# Reshaping a minibinder for a YybH family protein

A histidine sits in a loop of our target, a YybH family protein from an unclassified Thioalkalivibrio. Its ring offers both a flat face and a hydrogen-bonding edge, with hydrophobic side chains and several acids nearby. Against this site we place a helical minibinder of 78 residues.

The target: MATFPSPQSAEAAFYEAFQAGDPQGMREVWHDSDECVCIHPGGERLQGTDVILESWDDILPGMRGVVVHRTQVTAIPGDDLVLHVLRENLYVHGERRGVMLATNGYRQVGDSWRMVLHHASPDPEPAPEWPTGGMH

The starting binder: DFLERLRRLVSEFIRLLEIRKKLGEENFVLKFMIGYIYIQLMKLKRNSKNQSPEEKELFKKFRKAVEEAREDEKKKRQ

The predicted pose of the binder on its target:
């Protein structure tokens, strides 16, 4: 079982599993709890880790070849619960093909941070700005 | 219930396909949403037994919508 020492490392693992289409990586990042909630764009509200991971098993095969650039990350800090609000810029073959707004929640479970919330929806105002400027 | 969920998913699937037809095919978020609902509908179809007349009609609408979307994709490639 992988250990994520920070919310940032759990988030990186989530998007790595997403981009790789990796169901095992996705399973490792989610907390095993009935408190977990996932809402996919245009989708139903899913509650509980088993239902959530089943939905990722459905989604992940279609994600191979998609690269996610995270921008405009806002961290809302807390002791054992942290929220990140961010934009997911989805690239296919080097071109941005979509933007989603996401709220991700991470809870500290022992020595590891694990995902307890993923809520994504289409971005109604896709920014025209290219993310290369964010390297500063 | 199964029938209410089937009605809602078929309706949403058709609605999203109409939006895609109007916007073109380059919206990945829309593609994602359509694909996910398609998978959920295929699961409902596999698990369906002794379909009522309404269930049969809803699955027919789903099948027709899929066939039309595939034809639209072929035309747009050339």
């Amino acid at each position: 079982m992988a250990t994520f020492p920070s919310p940032q490392s759990a988030e990186a693992a989530f998007y790595e599993a997403f981009q790789a289409g990796d169901p095992q990586g996705m399973r490792e990042v989610w907390h095993d709890s009935d408190e977990c909630v996932c809402i996919h764009p245009g989708g139903e509200r899913l509650q509980g880790t088993d239902v959530i991971l089943e939905s990722w098993d459905d989604i992940l095969p279609g994600m191979r070849g998609v690269v996610v650039h995270r921008t405009q990350v806002t961290a809302i800090p807390g002791d054992d619960l942290v929220l990140h609000v961010l934009r997911e810029n989805l690239y296919v073959h080097g071109e941005r093909r979509g933007v989603m707004l996401a709220t991700n929640g991470y809870r500290q479970v022992g020595d590891s941070w694990r995902m307890v919330l993923h809520h994504a929806s289409p971005d109604p105002e896709p920014a025209p700005e290219w993310p290369t400027g964010g390297m500063h | 219930d199964f029938l209410e969920r089937l009605r809602r998913l078929v309706s949403e699937f058709i609605r999203l396909l109409e939006i895609r037809k109007k916007l073109g095919e380059e919206n990945f978020v829309l593609k994602f949403m359509i694909g996910y609902i398609y998978i959920q509908l295929m699961k409902l179809k596999r698990n369906s037994k002794n379909q009522s007349p309404e269930e049969k009609e809803l699955f027919k609408k789903f099948r027709k919508a899929v066939e039309e979307a595939r034809e639209d994709e072929k035309k747009k490639r050339q």

Every structure here, and whether binding goes up or down, is a computed prediction that no experiment has checked. At each step, swaps are made in the best binder so far, the parent sequence, and compared with it.

## R8L+F32W+I39V+K43H

We begin with binder R8 and K43, which form salt bridges, R8 to target E44 and K43 to target E54 and D58. Binder F32 rests against target P41, I59, M63 and M100, and binder I39 against D58.

The predicted effect is strongly negative, and no reliable complex emerges. Lost charge pairs or an oversized tryptophan could each be responsible.

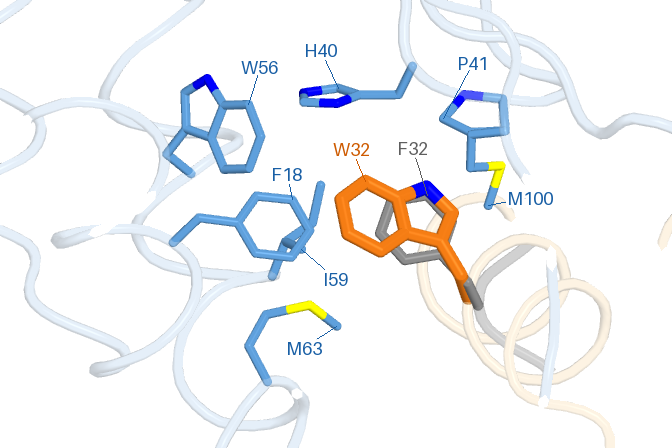
F32W near target H40, I59 and M100, with the old side chain gray, the new one orange and target residues blue. The close-ups each come from a single predicted structure, whose polar contacts are dashed; the discussion ignores those that don't recur across predictions.

## L9V+K43Q

Binder L9 only grazes target E44, while K43 pairs with target E54 and D58.

The calculation heavily disfavors this pair and cannot place the binder confidently. Neutral glutamine cannot form those salt bridges, a plausible cause, though valine may also weaken the first helix.

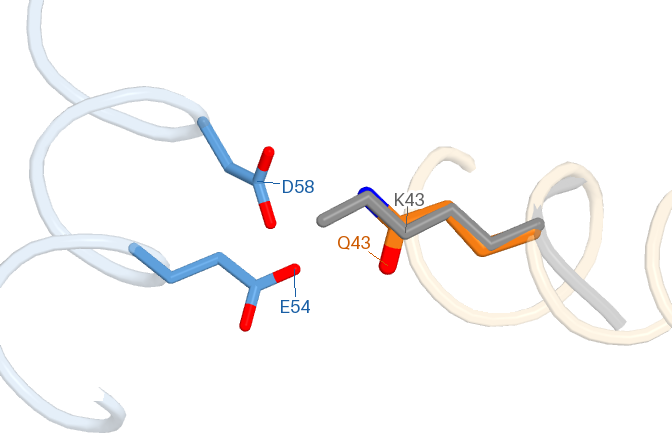
K43Q beside target E54 and D58, with the variant laid onto the earlier pose.

## F28W+Y36E

Binder F28 nestles among target M63, V66, L90 and R97, sharing a backbone hydrogen bond with R97. Binder Y36 lies against target H40, S55 and I59.

The predicted effect is sharply negative, with no dependable pose. Tryptophan may be too bulky, or glutamate unwelcome so near the target's acids.

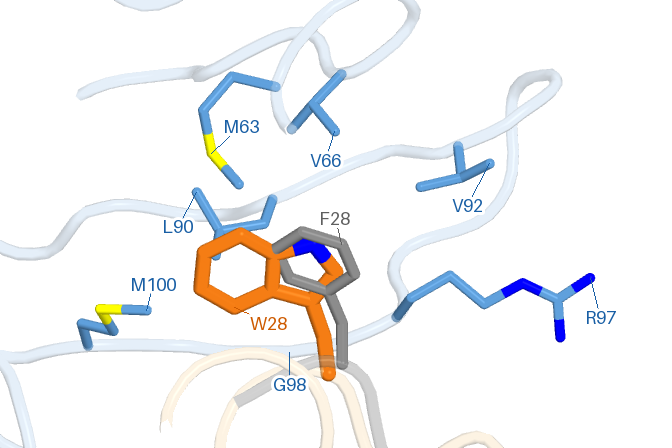
F28W near target M63, V66, L90 and R97, with the variant laid onto the earlier pose.

## F28Y+G35R

Again we change binder F28, in its hollow by target M63 and L90, along with G35, which has no steady contact.

This pair is strongly favored by the calculation and becomes the parent sequence. Y28 keeps the old contacts, adds target F18 and V92, and hydrogen-bonds to the backbone of M63. R35 bonds to the backbone of target D58 and I59 and leans on G62 and M63, although binder Q40 loses its bond to D58. Both new side chains find backbone partners, so either could explain the gain.

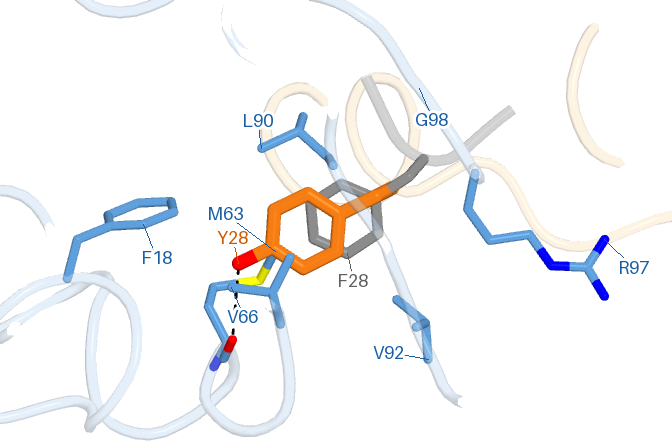
F28Y among target F18, M63, V66, L90, V92 and R97.

## F32Y+Y36R

In this parent sequence, binder F32 touches target F18, H40, P41, W56, I59, M63 and M100. Binder Y36 touches target H40, G43 and I59.

The predicted effect is positive, and we carry both forward. Y32 keeps all its neighbors except W56 and gains a hydrogen bond to target H40. R36 stays against H40 and I59, while binder R35 loses its bond to D58. The added hydroxyl is an attractive explanation, but it does not arrive alone.

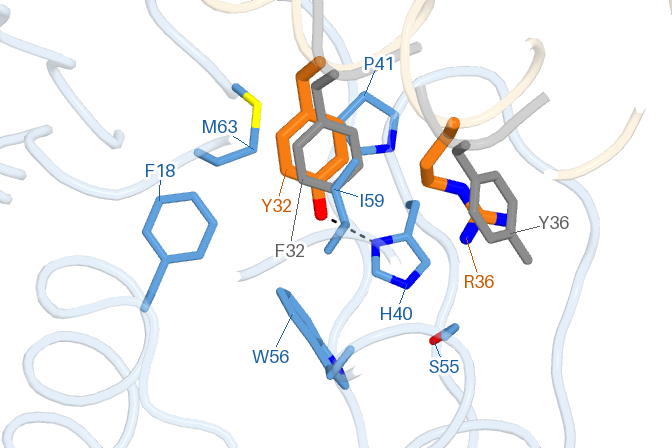
F32Y+Y36R near target H40, P41 and I59.

## R8E+Y32L+M33V+R35L

Binder R8 pairs with target E44, and Y32 bonds to H40. Binder M33 covers target P41 and P122, and R35 lies along I59 and G62.

These swaps are heavily disfavored by the calculation, leaving no trustworthy pose. Glutamate would face another acid and leucine cannot replace the bonding ring, so several causes are possible.

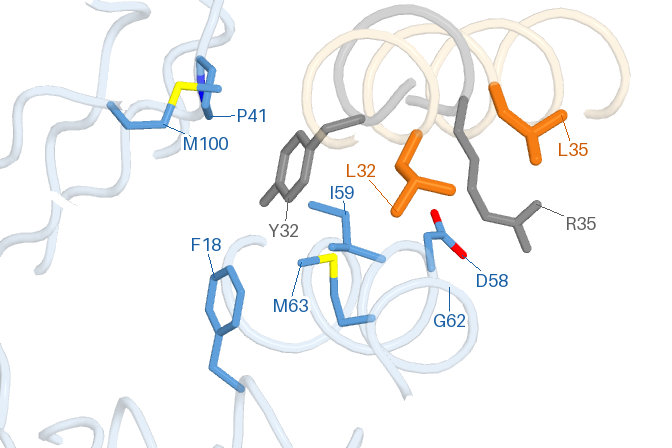
Y32L+R35L near target F18, I59, G62 and M63.

## R36Y+I37H+Y38H+K45Q

Binder R36 touches target H40 and I59; binder I37, Y38 and K45 have no lasting contact.

Here the predicted effect is positive, giving a new parent sequence. The restored Y36 lies against target H40 and G43, H37 brushes G42, and H38 and Q45 make no steady contact. Binder R35 again bonds to the backbone of both D58 and I59, and binder I39 gains I59. The helix may sit better, though we cannot credit any one swap.

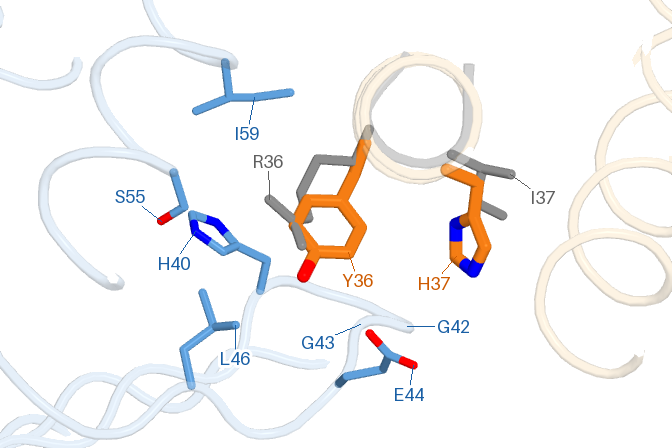
R36Y+I37H near target H40, G42 and G43.

## R8K+Y32F

Binder R8 holds its salt bridge to target E44, and Y32 its hydrogen bond to target H40.

The calculation disfavors the pair. K8 loses steady contact despite keeping the charge. F32 fills the same pocket but cannot bond to H40, and binder R35 and I39 no longer rest on I59. Arginine's reach, tyrosine's hydroxyl or both probably matter.

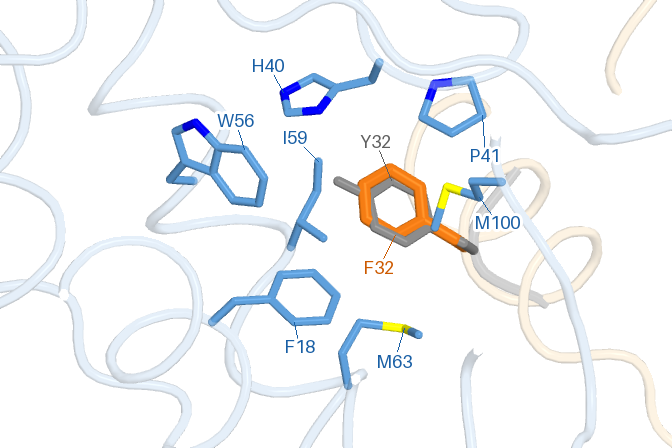
Y32F among target F18, H40, W56, I59 and M100.

## N27W+Y32M

Binder N27, in a loop, just brushes target R97, while Y32 fills the pocket beside target H40.

The predicted effect is large and negative, and the pose becomes uncertain. Methionine offers neither ring nor hydroxyl, though tryptophan could also disturb the loop.

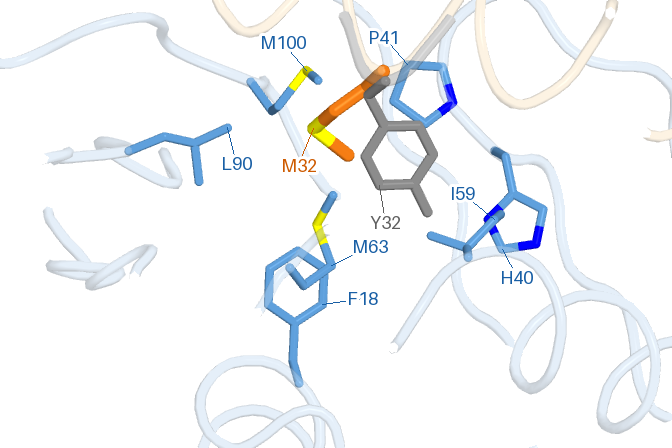
Y32M near target F18, H40, M63 and M100.

## R35P+H37Q

Binder R35 bonds to the backbone of target D58 and I59; binder H37 grazes G42.

This combination is strongly disfavored by the calculation, with no convincing complex. Proline is the likelier cause, since it removes those bonds and tends to break a helix.

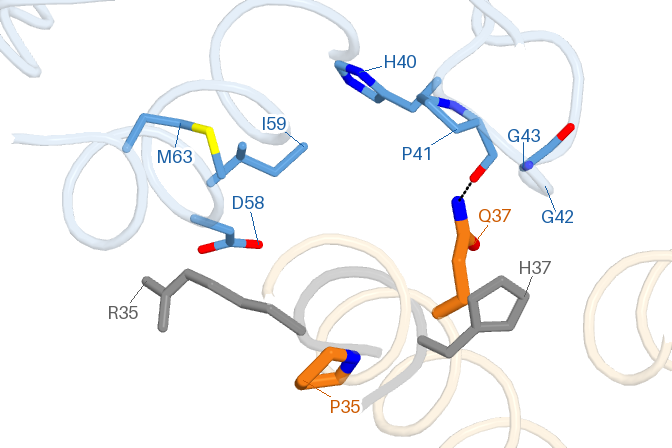
R35P+H37Q near target G42, D58 and I59.

## V29K+Y36D

Binder V29 fits against target G98, M100 and P122, and Y36 against H40 and G43.

A strongly negative effect is predicted, again without a reliable pose. Lysine brings charge to a nonpolar patch, and aspartate repeats the acid at position 36. Either could be costly.

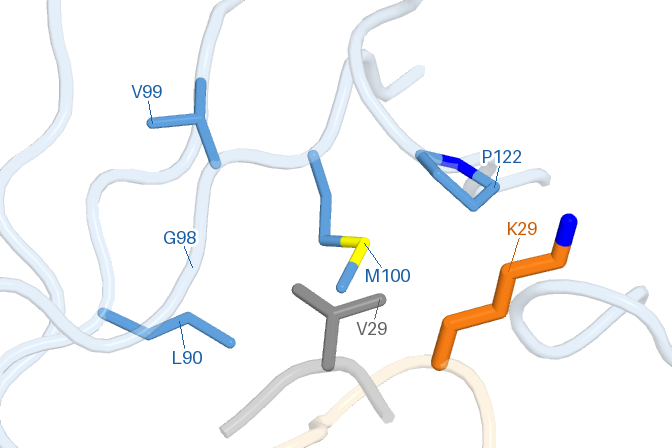
V29K near target G98, M100 and P122.

## E12A+R35N+R63L+R70E

Of these binder residues, only R35 steadily touches the target, at D58, I59, G62 and M63.

The calculation disfavors the set by a wide margin. None of the new residues makes steady contact, and binder Y28 shifts its hydrogen bond from target M63 to G62 and leaves F18. Losing arginine's anchor may explain this, but the distant swaps could affect the binder's fold.

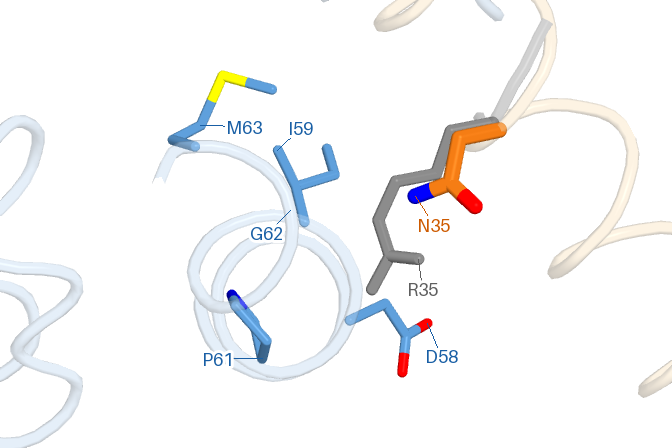
R35N beside target D58, I59, G62 and M63.

## E26Y+R35T

Binder E26 skims target R97, while R35 holds the backbone of D58 and I59.

The predicted effect is about neutral, so the parent sequence stays. T35 retains only contact with target I59, but Y26 settles against target V92 and R97. That new packing may offset the lost bonds; either way, the prediction holds up here without arginine.

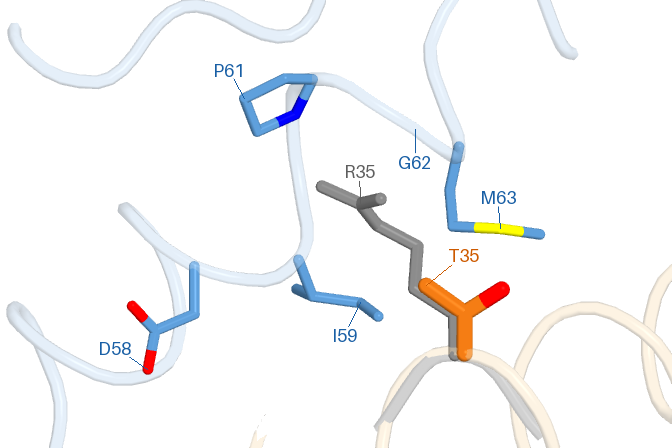
R35T beside target D58, I59 and G62.

## Y32V+R35H

Binder Y32 bonds to target H40, and R35 to the backbone of D58 and I59.

The predicted effect is severely negative, and the binder has no settled placement. Valine probably leaves the pocket underfilled, and histidine lacks arginine's reach.

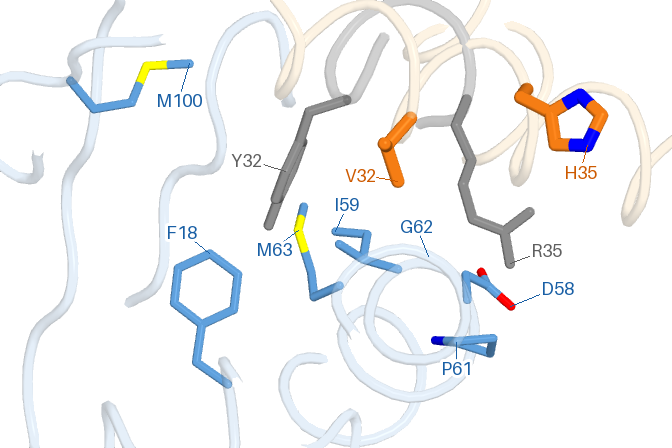
Y32V+R35H near target F18, I59, M63 and M100.

## R5N+I39E

Binder R5 forms a salt bridge with target E44, and I39 rests on D58 and I59.

These swaps are disfavored by the calculation. N5 loses steady contact, E39 sits close to the like charge of target D58, and binder Y28 loses its bond to M63. Both swaps plausibly worsen the charge match.

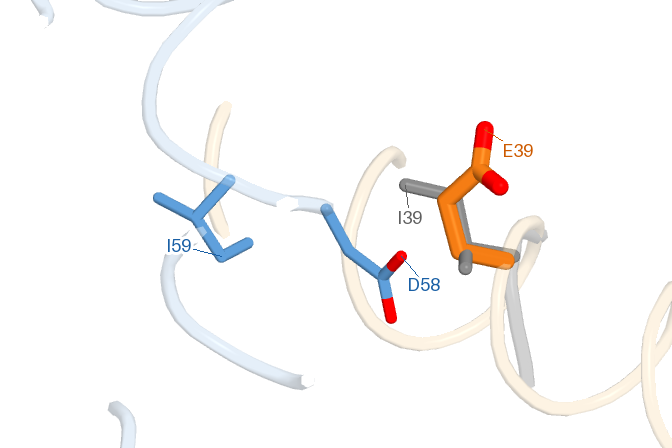
I39E beside target D58 and I59.

## V29T+R35S

Binder V29 touches target G98, M100 and P122, while R35 bonds to the backbone of D58 and I59.

The predicted effect is negative. T29 gains a hydrogen bond to the backbone of target V99, and binder Y36 one to E44. But S35 hardly reaches target I59, and binder Y28 loses F18, L90 and its bond to M63. The new bonds apparently do not repay those losses.

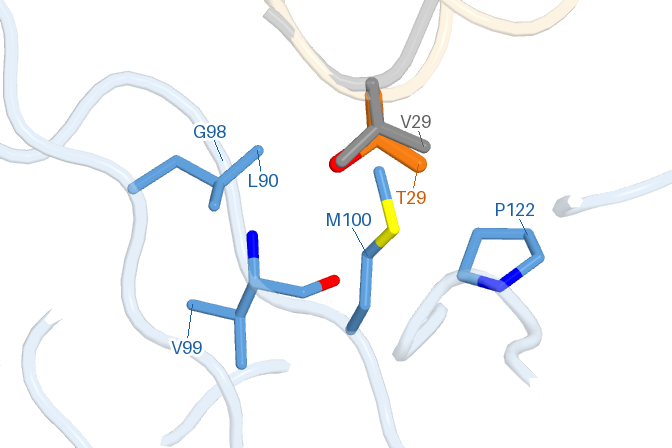
V29T near target V99, M100 and P122.

## What this target asks of a binder

The best design carries F28Y+F32Y+G35R+I37H+Y38H+K45Q, with Y36 back as it began. The calculation strongly favors it over the start and models its interface confidently.

Its sequence: DFLERLRRLVSEFIRLLEIRKKLGEENYVLKYMIRYHHIQLMKLQRNSKNQSPEEKELFKKFRKAVEEAREDEKKKRQ

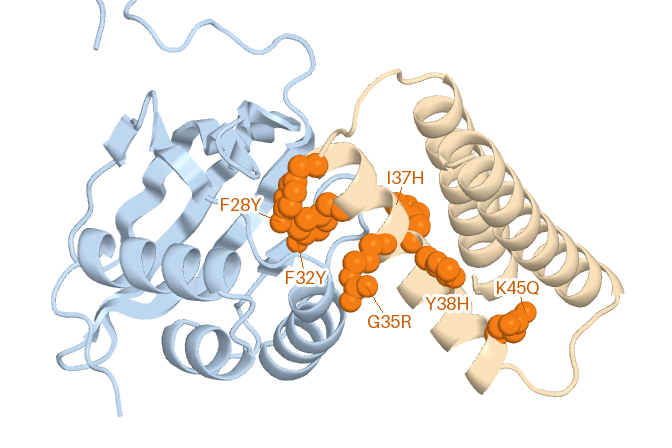
The final complex, with the target pale blue, the binder pale orange and side chains that differ from the start as orange spheres.

Since swaps always come in groups, our lessons about single positions are inferences. The predictions favor a second helix with tyrosines at binder positions 28 and 32, each filling a hydrophobic pocket while hydrogen-bonding, to the target's M63 backbone and to H40 respectively. They favor arginine at 35, reaching the backbone of target D58 and I59, although threonine does about as well when accompanied by Y26.

Around that core, they favor nonpolar binder residues at 29, 33 and 39, and tyrosine at 36, where arginine is also tolerated. Positive charges complete the interface: binder R5 and R8 for target E44, and binder K43 for target E54 and D58.

The predictions argue against removing those charges, placing acids at binder positions 8, 36 or 39, putting tryptophan at 28 or 32, giving up the ring at 32, adding charge at 29, or putting proline in the contact helix.